Side-chain swaps in a minibinder against a bacterial TetR-type protein

Target, an HTH tetR-type domain-containing protein: MAAKTAQTSRGEQAKQQLLEAAIEIFGKFGLEGATTRNIAQHAQQNIAAIAYYFGSKEGLYLAVIQHIADRLKAEFSPLIEDVDHFFAETPKPYPQEQILAFIHQGIVSYNRLIFEKSSINISRIMSHEQLTPTEAYSVMHEQGLAPIYSRINKLIANYIGADERQTSTQIHTHALLGEILSFRLAREALLRQTGWDNIGAKEYELINQVLSQHINLLLNGLRQK

Starting binder: DNITFEYSSKVLLEKEFEHKGKKYIVTVSRKKYEFRNEDNGKVSTFTYYQLTVDELDSDDDDFLELLIVGFTLESLAKRVKRYAEENR

Co-folded model of the target and the binder:
Amino acid sequence: MAAKTAQTSRGEQAKQQLLEAAIEIFGKFGLEGATTRNIAQHAQQNIAAIAYYFGSKEGLYLAVIQHIADRLKAEFSPLIEDVDHFFAETPKPYPQEQILAFIHQGIVSYNRLIFEKSSINISRIMSHEQLTPTEAYSVMHEQGLAPIYSRINKLIANYIGADERQTSTQIHTHALLGEILSFRLAREALLRQTGWDNIGAKEYELINQVLSQHINLLLNGLRQK
Amino acid sequence: DNITFEYSSKVLLEKEFEHKGKKYIVTVSRKKYEFRNEDNGKVSTFTYYQLTVDELDSDDDDFLELLIVGFTLESLAKRVKRYAEENR
């Protein structure tokens, strides 16, 4: 009993160490550039451990994608539950100020993923999957991204008075989220334009204020159509 | 409806500290968004608490060292304690 429990806990710790190392190495080098040797060395584990726990580099990559989906689910579940409850229990017409508040709550949660150092390699893996999707993309999308996107899109659609199934509505949602993502993707251009050495707490606060203004102006302008 | 937006931020704590030879600044802030329906006077408020840790004089990483958000001070404190236990 105690020996089996300790062995199981040690095995779970080894899997977690490999997973954390894989996130860093896949984030830096991509799936093709990563090797099981580099991942095992980074995790301080025997190279055979990857085959034992995950079957292959590709099996480990799928486990990383599953981990990302689980993290997205956990981060956004409170918002999703509150939004679902609101639409189920609130009589029409929906209070528009509350819909806008939910949209900004989602943006705050998304900003954490973009600007937090511990999320940088996860963000890199997600971006690479968007540009060069593998079979694993279906897991990330269905379990992680789609539930979040669905609710943000529904909120935006209701706020601007559009049908959430319209392609134009979906493009608005995509573009709005793209404004936030640009601070990851075009970061170097921003630093050179502003003269900033980095994006620390002060820079993050200013970016957040500007993004909040942009989002309000954009959404309110779309309602006036 | 005509919805207007107001954002405010208040620093609750700001402190420099040193760890393993490097200097850091920790900031705790309260962030408040207020959405006012100018047609009926109704207001929705979204408040959250944020902890950031930033390394002073960093050469390498250009991102925040740590960003933790809680929708109450209690929830922020619990998330900070949990992070500290998992990483120290």
């Amino acid at each position: 009993m105690a020996a089996k429990t300790a062995q199981t806990s040690r095995g779970e710790q080894a899997k977690q160490q490999l997973l954390e190392a894989a996130i860093e190495i896949f984030g830096k080098f991509g799936l093709e550039g990563a090797t099981t040797r580099n991942i095992a060395q980074h995790a301080q584990q025997n190279i055979a451990a990857i085959a034992y726990y995950f079957g292959s580099k590709e099996g480990l990559y799928l486990a990383v994608i599953q981990h990302i989906a689980d993290r997205l689910k956990a981060e956004f579940s409170p918002l999703i539950e509150d939004v679902d409850h609101f639409f189920a229990e609130t009589p029409k017409p929906y209070p528009q100020e509350q819909i806008l508040a939910f949209i900004h709550q989602g943006i705050v949660s998304y900003n954490r993923l973009i600007f937090e150092k511990s999320s940088i390699n996860i963000s890199r893996i997600m971006s690479h999957e968007q540009l060069t999707p593998t079979e694993a993309y279906s897991v990330m999308h269905e379990q992680g991204l789609a539930p979040i996107y669905s609710r943000i899109n529904k909120l935006i659609a209701n706020y601007i008075g559009a049908d959430e199934r319209q392609t134009s509505t979906q493009i608005h949602t995509h573009a709005l989220l793209g404004e936030i993502l640009s601070f990851r993707l075009a970061r170097e251009a921003l630093l050179r334009q502003t003269g900033w050495d980095n994006i620390g707490a002060k820079e993050y606060e200013l970016i957040n204020q500007v993004l909040s203004q942009h989002i309000n102006l954009l959404l309110n302008g779309l309602r006036q159509k | 409806d005509n919805i207007t937006f107001e954002y405010s931020s208040k620093v609750l704590l700001e402190k420099e500290f040193e760890h393993k030879g490097k200097k850091y600044i920790v900031t705790v802030s309260r962030k408040k968004y207020e959405f006012r329906n100018e047609d009926n006077g109704k207001v929705s408020t979204f408040t959250y608490y944020q902890l950031t840790v930033d390394e002073l004089d960093s050469d390498d990483d250009d991102f925040l060292e740590l960003l933790i958000v809680g929708f109450t001070l209690e929830s922020l404190a619990k998330r900070v304690k949990r992070y500290a236990e998992e990483n120290r």

The binder lays its strands across a mostly helical site. One target helix presents Glu97, Leu100, Ala101, His104, Gln105, Val108 and Arg112, followed by a loop with Glu116, then Lys117. Another loop, including Asn198 and Gly200, leads into a helix carrying Ala201, Tyr204, Glu205, Ser212 and Asn216.

All structures and changes in binding here are computed, not measured. Each variant is made from, and compared with, the best design so far. Swapped residues belong to the binder, and the partners they touch belong to the target.

1. The first variant combines F35K, F46V, Y48V and D62N. Phe35 lies against Leu100, Ala101 and His104, Phe46 against His104, Gln105 and Val108, and Tyr48 against Val108; Asp62 only grazes Asn198. It ranks worse and is dropped. No reliable pose emerges, plausibly because aromatic cover is stripped from a largely nonpolar patch.

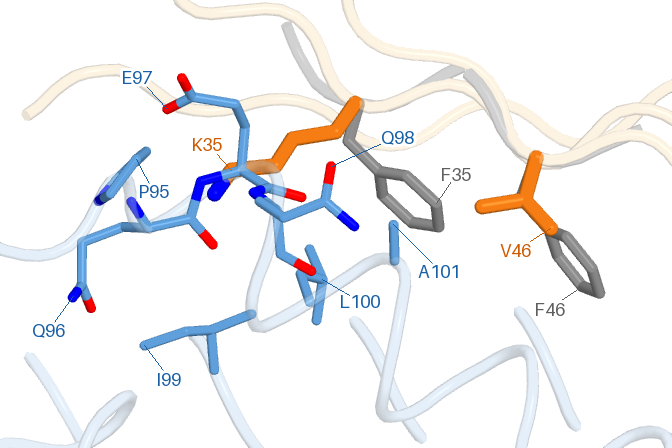
F35K and F46V laid onto the earlier pose near target Glu97, Leu100 and Ala101, with old side chains gray, new ones orange and target residues blue. Throughout, dashed lines are the polar contacts of just the one model drawn; the text goes by what most predictions agree on, which may be fewer bonds.

2. Next come Y7H, K31H, E65W and R79N. Tyr7 hydrogen-bonds to Glu205, Lys31 and Arg79 form salt bridges with Glu205 and Glu75, and Glu65 brushes Lys117. The ranking is about unchanged, so the starting design stays. Those polar links disappear and Trp65 only skims the surface, but a new hydrogen bond from binder Gln50 to Glu205 may compensate.

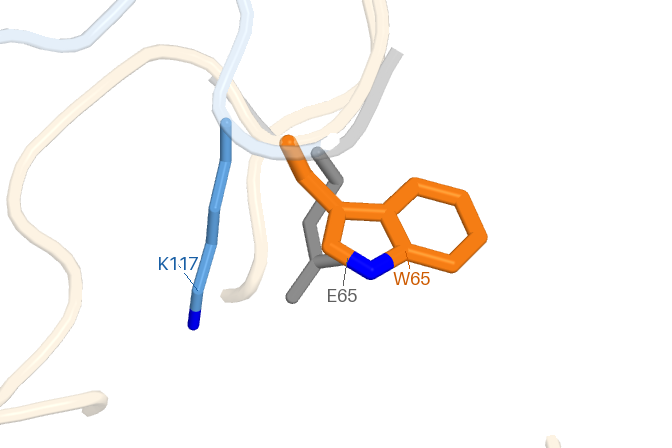
E65W beside target Lys117.

3. N2H, K42R, D60K and L66E alter mostly idle positions, with only Lys42 grazing Glu97. This is a better predicted binder and is carried forward. Arg42 now forms a salt bridge with Glu97, and binder Arg79 gains one with Glu116. Arginine's longer reach may help, though no swap is tested alone.

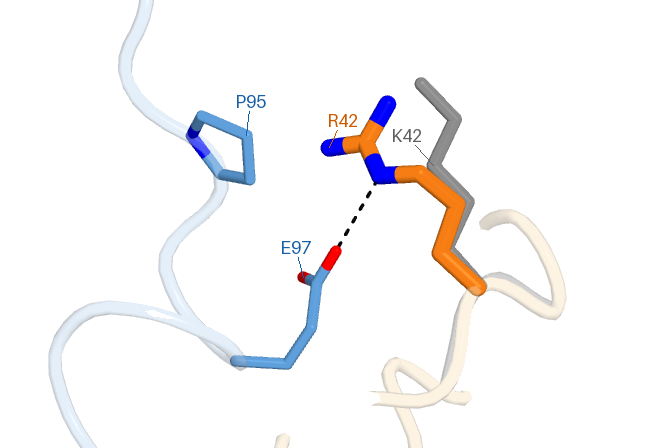
K42R with target Pro95 and Glu97.

4. In F5N, F46Y and E66L, the outgoing Phe5 covers Ser212, Gln213 and Asn216, Phe46 covers His104, Gln105 and Val108, and Glu66 brushes Lys117. The swaps are predicted to destabilize the complex and are discarded. Asn5 keeps only Asn216, Tyr46 loses His104, and binder Phe71 leaves Val108 and Arg112. The cost may be this combined loss of packing.

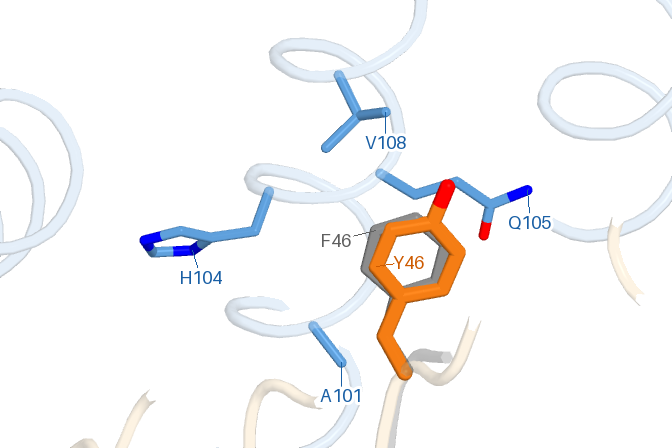
F46Y among target Ala101, His104, Gln105 and Val108.

5. Phe5 changes again in F5L, alongside D54E, D62E and V69K. Both aspartates make only light contact, while Val69 rests on Arg112 and bonds through its backbone to Glu116. This variant ranks worse. The pose shifts, Leu5 retains only Ser212, and Lys69 makes no lasting contact, perhaps repelled by Arg112.

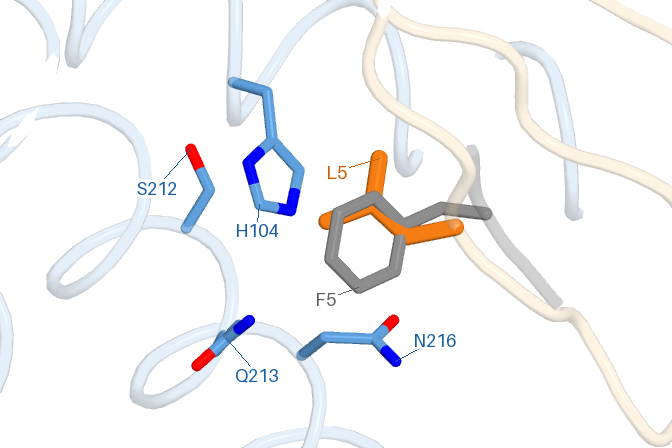
F5L near target His104, Ser212, Gln213 and Asn216.

6. F35I, F46I and I68N replace both phenylalanines flanking His104, plus an isoleucine that grazes Glu116. The result is a far poorer predicted binder. Asn68 gains a hydrogen bond to Arg112, but neither new isoleucine reaches His104. Leaving that ring uncovered is a likely cost.

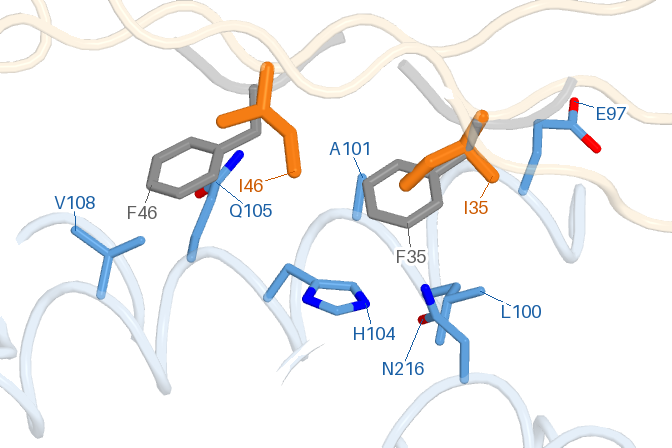
F35I and F46I along target Leu100, Ala101, His104 and Gln105.

7. The same phenylalanines become leucines in K31R, F35L, F46L and D62A, which also replaces Lys31, paired with Glu205, and the lightly engaged Asp62. It ranks far worse. With no dependable pose, contacts cannot explain why, though every variant replacing Phe35 has so far lost ground.

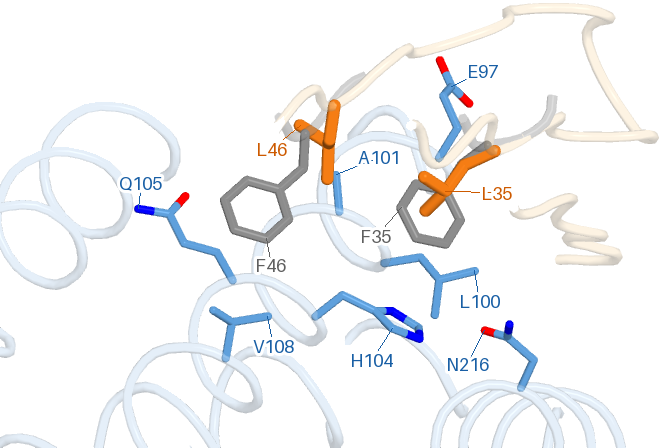
F35L and F46L laid onto the earlier pose near target Leu100, His104 and Val108.

8. F46L now comes with E65L and E66Q. Phe46 spans His104 to Val108, Glu65 forms a salt bridge with Lys117, and Glu66 brushes that lysine. The set is predicted to stabilize the complex and becomes the best design so far. Leu46 keeps His104 and Gln105, so this position need not be aromatic, at least with Phe35 present. Leu65 pairs backbones with Lys117 and settles against Gly200, Ala201 and Tyr204, probably outweighing the lost salt bridge.

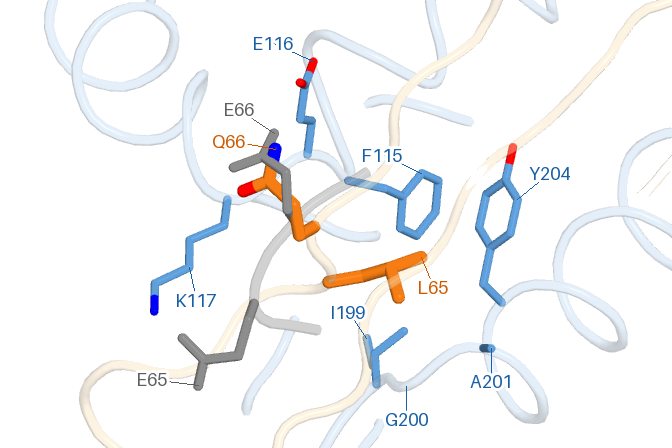
E65L and E66Q near target Glu116, Lys117 and Tyr204, with the old binder laid onto the new pose.

9. Here the swaps are D1E, Q50I and L67K. Asp1 sits near the like-charged Glu97, Gln50 grazes Tyr204, and Leu67 nestles among Arg112, Glu116 and Tyr204. Predicted binding is poorer. Ile50 gains packing on Tyr204, but Lys67 touches only Phe115 and Tyr204, and binder Leu65 loses its backbone bond. A positive charge may fit badly beside Arg112.

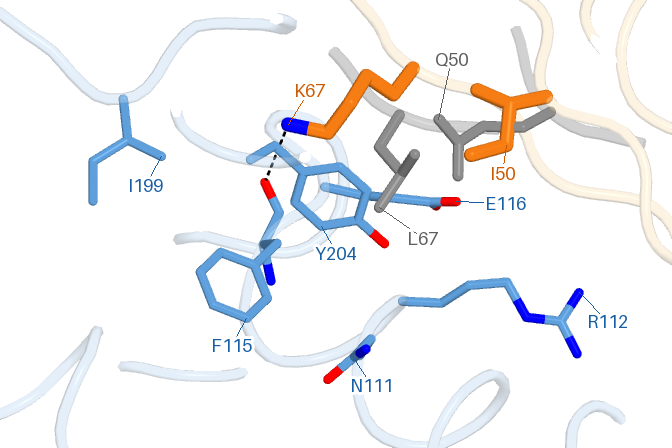
L67K and Q50I around target Arg112, Phe115, Glu116 and Tyr204.

10. F35L returns with S44N and E55P. Phe35 stretches from Glu97 to His104, Ser44 hydrogen-bonds to Gln98, and Glu55 brushes Lys117. The variant ranks worse. Asn44 keeps a bond to Gln98 and Pro55 loses contact, while Leu35 holds only Leu100 and Ala101. The patch seems to need phenylalanine's broad ring.

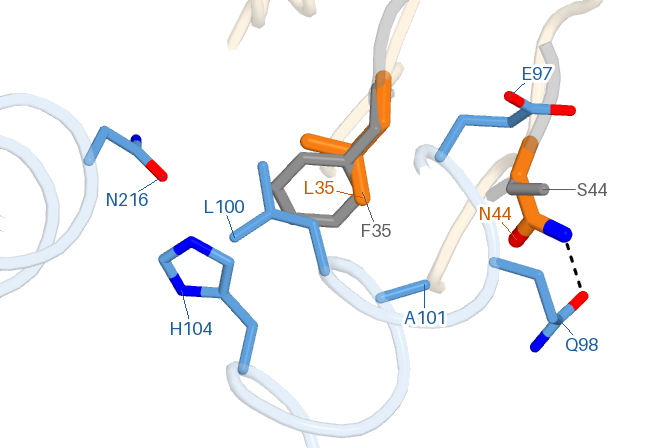
F35L and S44N beside target Glu97, Gln98, Leu100 and His104.

11. F5M, D59N, L67K and Y83L change Phe5 over Ser212, Gln213 and Asn216, Leu67 between Arg112 and Tyr204, and residues that graze Asn198 and Ser118. Together they are predicted to destabilize the complex. Met5 preserves most of the old packing, but Lys67 disengages and binder Leu65 again loses its backbone bond, making L67K the likelier cause.

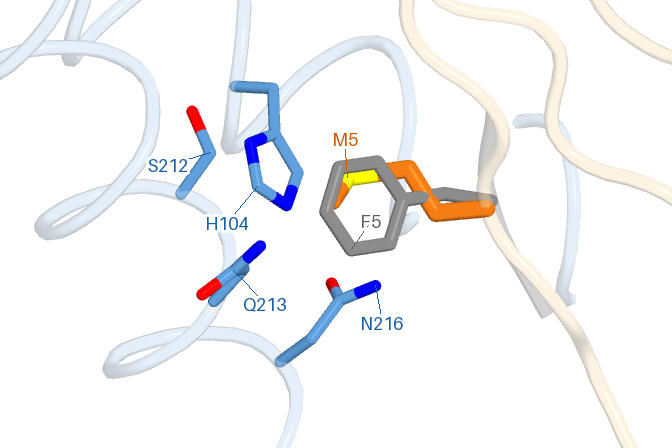
F5M near target Ser212, Gln213 and Asn216.

12. Consider Y7R, R42W, E55Q and L64Q. Tyr7 bonds to Glu205, Arg42 pairs with Glu97, Glu55 brushes Lys117, and Leu64 lies against Lys117 and Ile120. This is a much poorer predicted binder. No trustworthy pose is found, so the cause is unclear; polar links and nonpolar packing are disturbed together.

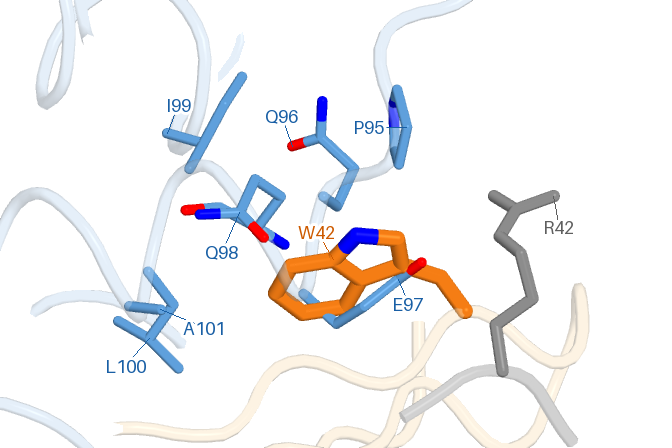
R42W laid onto the earlier pose near target Pro95 and Glu97.

13. With I25R, F63E and L67I, the outgoing Ile25 has no regular partner, Phe63 bonds through its backbone to Arg187, and Leu67 contacts Arg112, Glu116 and Tyr204. The variant ranks better and is kept. Glu63 forms a salt bridge with Lys117, while Ile67 retains the packing and adds backbone hydrogen bonds to Arg112 and Glu116. Isoleucine's preference for strands may help position that backbone.

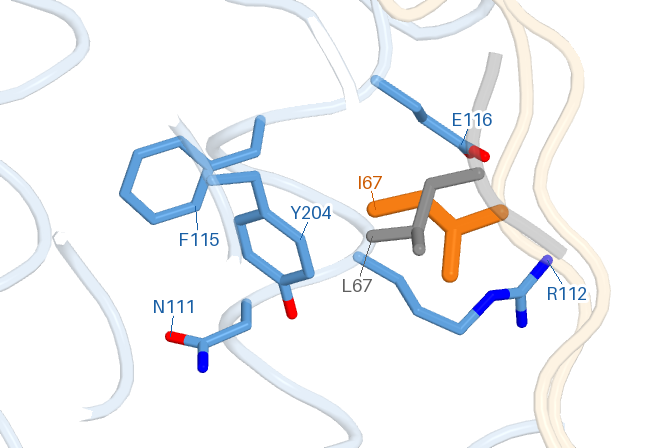
L67I among target Arg112, Phe115, Glu116 and Tyr204.

14. The next set is I3E, R42K and I67V. Ile3 fits against Glu97, Leu100 and Tyr159, Arg42 leans on Glu97, and Ile67 sits among Arg112, Glu116 and Tyr204. It is predicted to destabilize the complex greatly. Glu3 gains a salt bridge with Arg223 but leaves Leu100 and brings negative charge beside Glu97. Lys42 hardly reaches Glu97, and Val67 no longer packs against Glu116. Each could contribute.

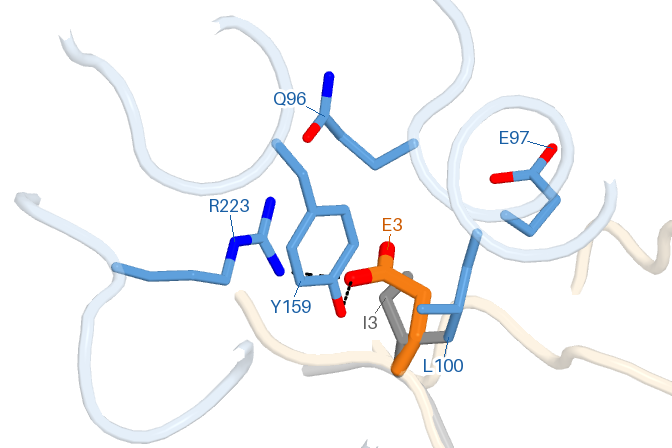
I3E with target Glu97, Leu100, Tyr159 and Arg223.

15. K60T, L64M and I67E replace Lys60, which touches Asp197, and both Leu64 and Ile67, which flank Tyr204 and make backbone bonds to the target. The ranking is far worse. The pose moves and none of the new residues holds a contact. A charge at position 67 probably unseats the strand, though Met64 may share the blame.

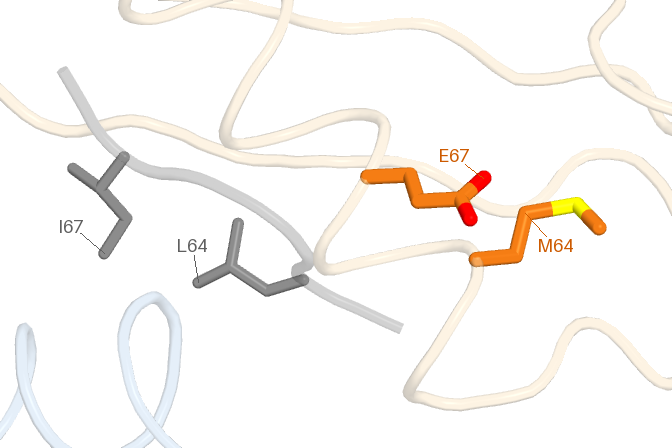
L64M and I67E, with the old binder laid onto the new pose.

16. Now take F5V, S44A, L51F and I68E. Phe5 covers Ser212, Gln213 and Asn216, Ser44 bonds to Gln98, Leu51 has no regular partner, and Ile68 grazes Arg112. This better predicted binder becomes the best design so far. Glu68 forms a salt bridge with Arg112, despite nearby Glu116, and binder Ile67 adds contact with Phe115. Those gains may outweigh Val5 touching only Asn216 and Ala44 giving up serine's hydrogen bonds.

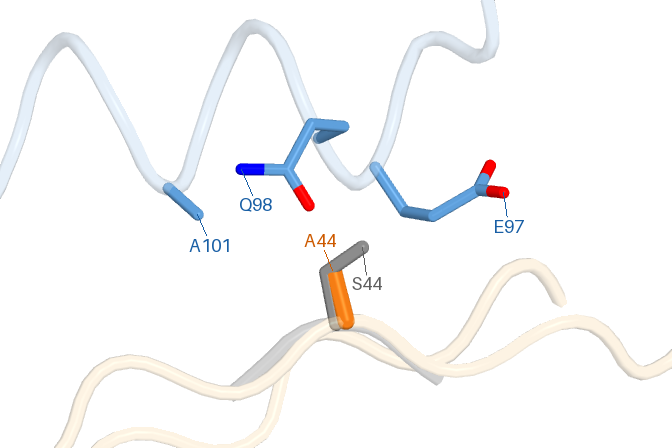
S44A beside target Glu97, Gln98 and Ala101.

17. In V5A, L65A and I67H, the old Val5 touches Asn216, Leu65 pairs backbones with Lys117, and Ile67 fills the space among Arg112, Phe115, Glu116 and Tyr204. It ranks far worse. All the replacements merely skim the target, suggesting that the alanines are too small and that histidine's flat, polar ring fits poorly.

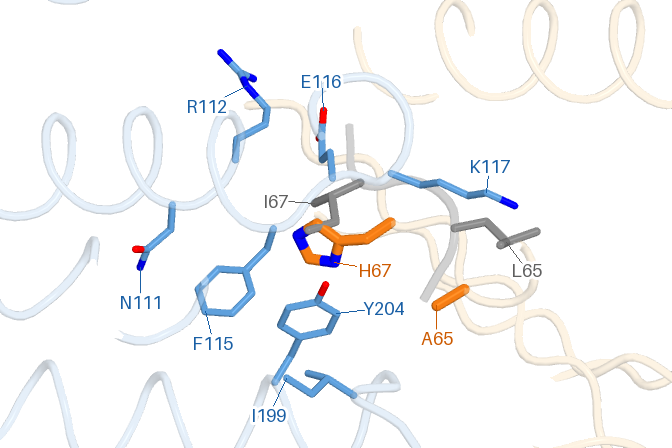
I67H and L65A near target Arg112, Phe115, Lys117 and Tyr204.

18. Y7L, E63Q and I67V alter Tyr7, bonded to Glu205, Glu63, paired with Lys117, and the closely packed Ile67. The outcome is a far poorer predicted binder. Leu7 disengages, neutral Gln63 cannot keep the salt bridge, and Val67 loses its packing against Phe115 and Glu116. Valine may simply be too short, although it never appears alone.

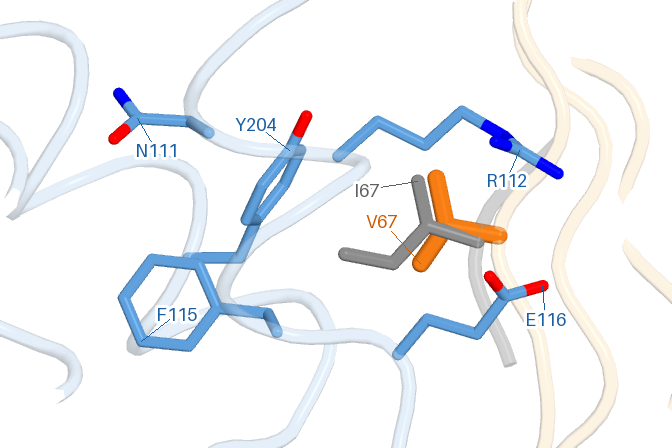
I67V among target Arg112, Phe115, Glu116 and Tyr204.

The best design overall is variant 16, which carries the swaps of variants 3, 8, 13 and 16. It ranks far better than the start, and its interface is predicted with confidence.

Final binder: DHITVEYSSKVLLEKEFEHKGKKYRVTVSRKKYEFRNEDNGRVATLTYYQFTVDELDSDKDDELLQIEVGFTLESLAKRVKRYAEENR

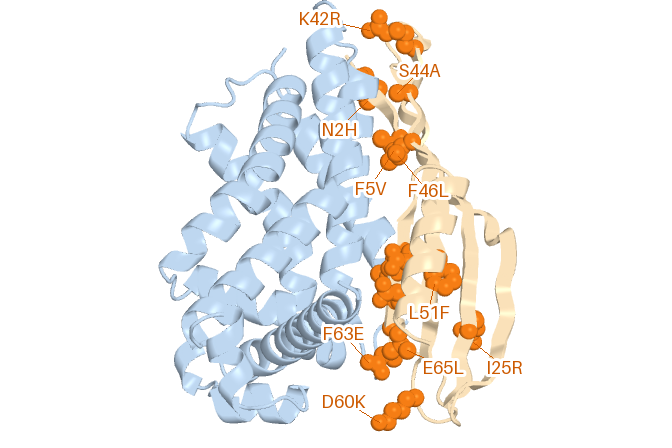
The final complex, with the target pale blue, the binder pale orange and side chains that differ from the start as orange spheres.

So what does this target want? Since swaps came in groups, single positions remain inferences, but the predictions favor two packed regions. One has binder Phe35 across target Leu100, Ala101 and His104, with Leu46 and Ile3 on either side. The other is the binder strand carrying Leu64, Leu65 and Ile67, which makes backbone bonds to target Ile199, Lys117 and Arg112 and packs around Tyr204.

Around these, the predictions favor complementary charges: binder Arg42 for target Glu97, Glu63 for Lys117 and Glu68 for Arg112. Binder Tyr7 and Lys31 engage Glu205, though one variant replaces both with little net effect. Positions 5 and 44 can accommodate valine and alanine.

The predictions argue against replacing Phe35 with an aliphatic or charged residue, putting a charge, histidine or valine at position 67, and trading Ile3's packing for an acid beside target Glu97.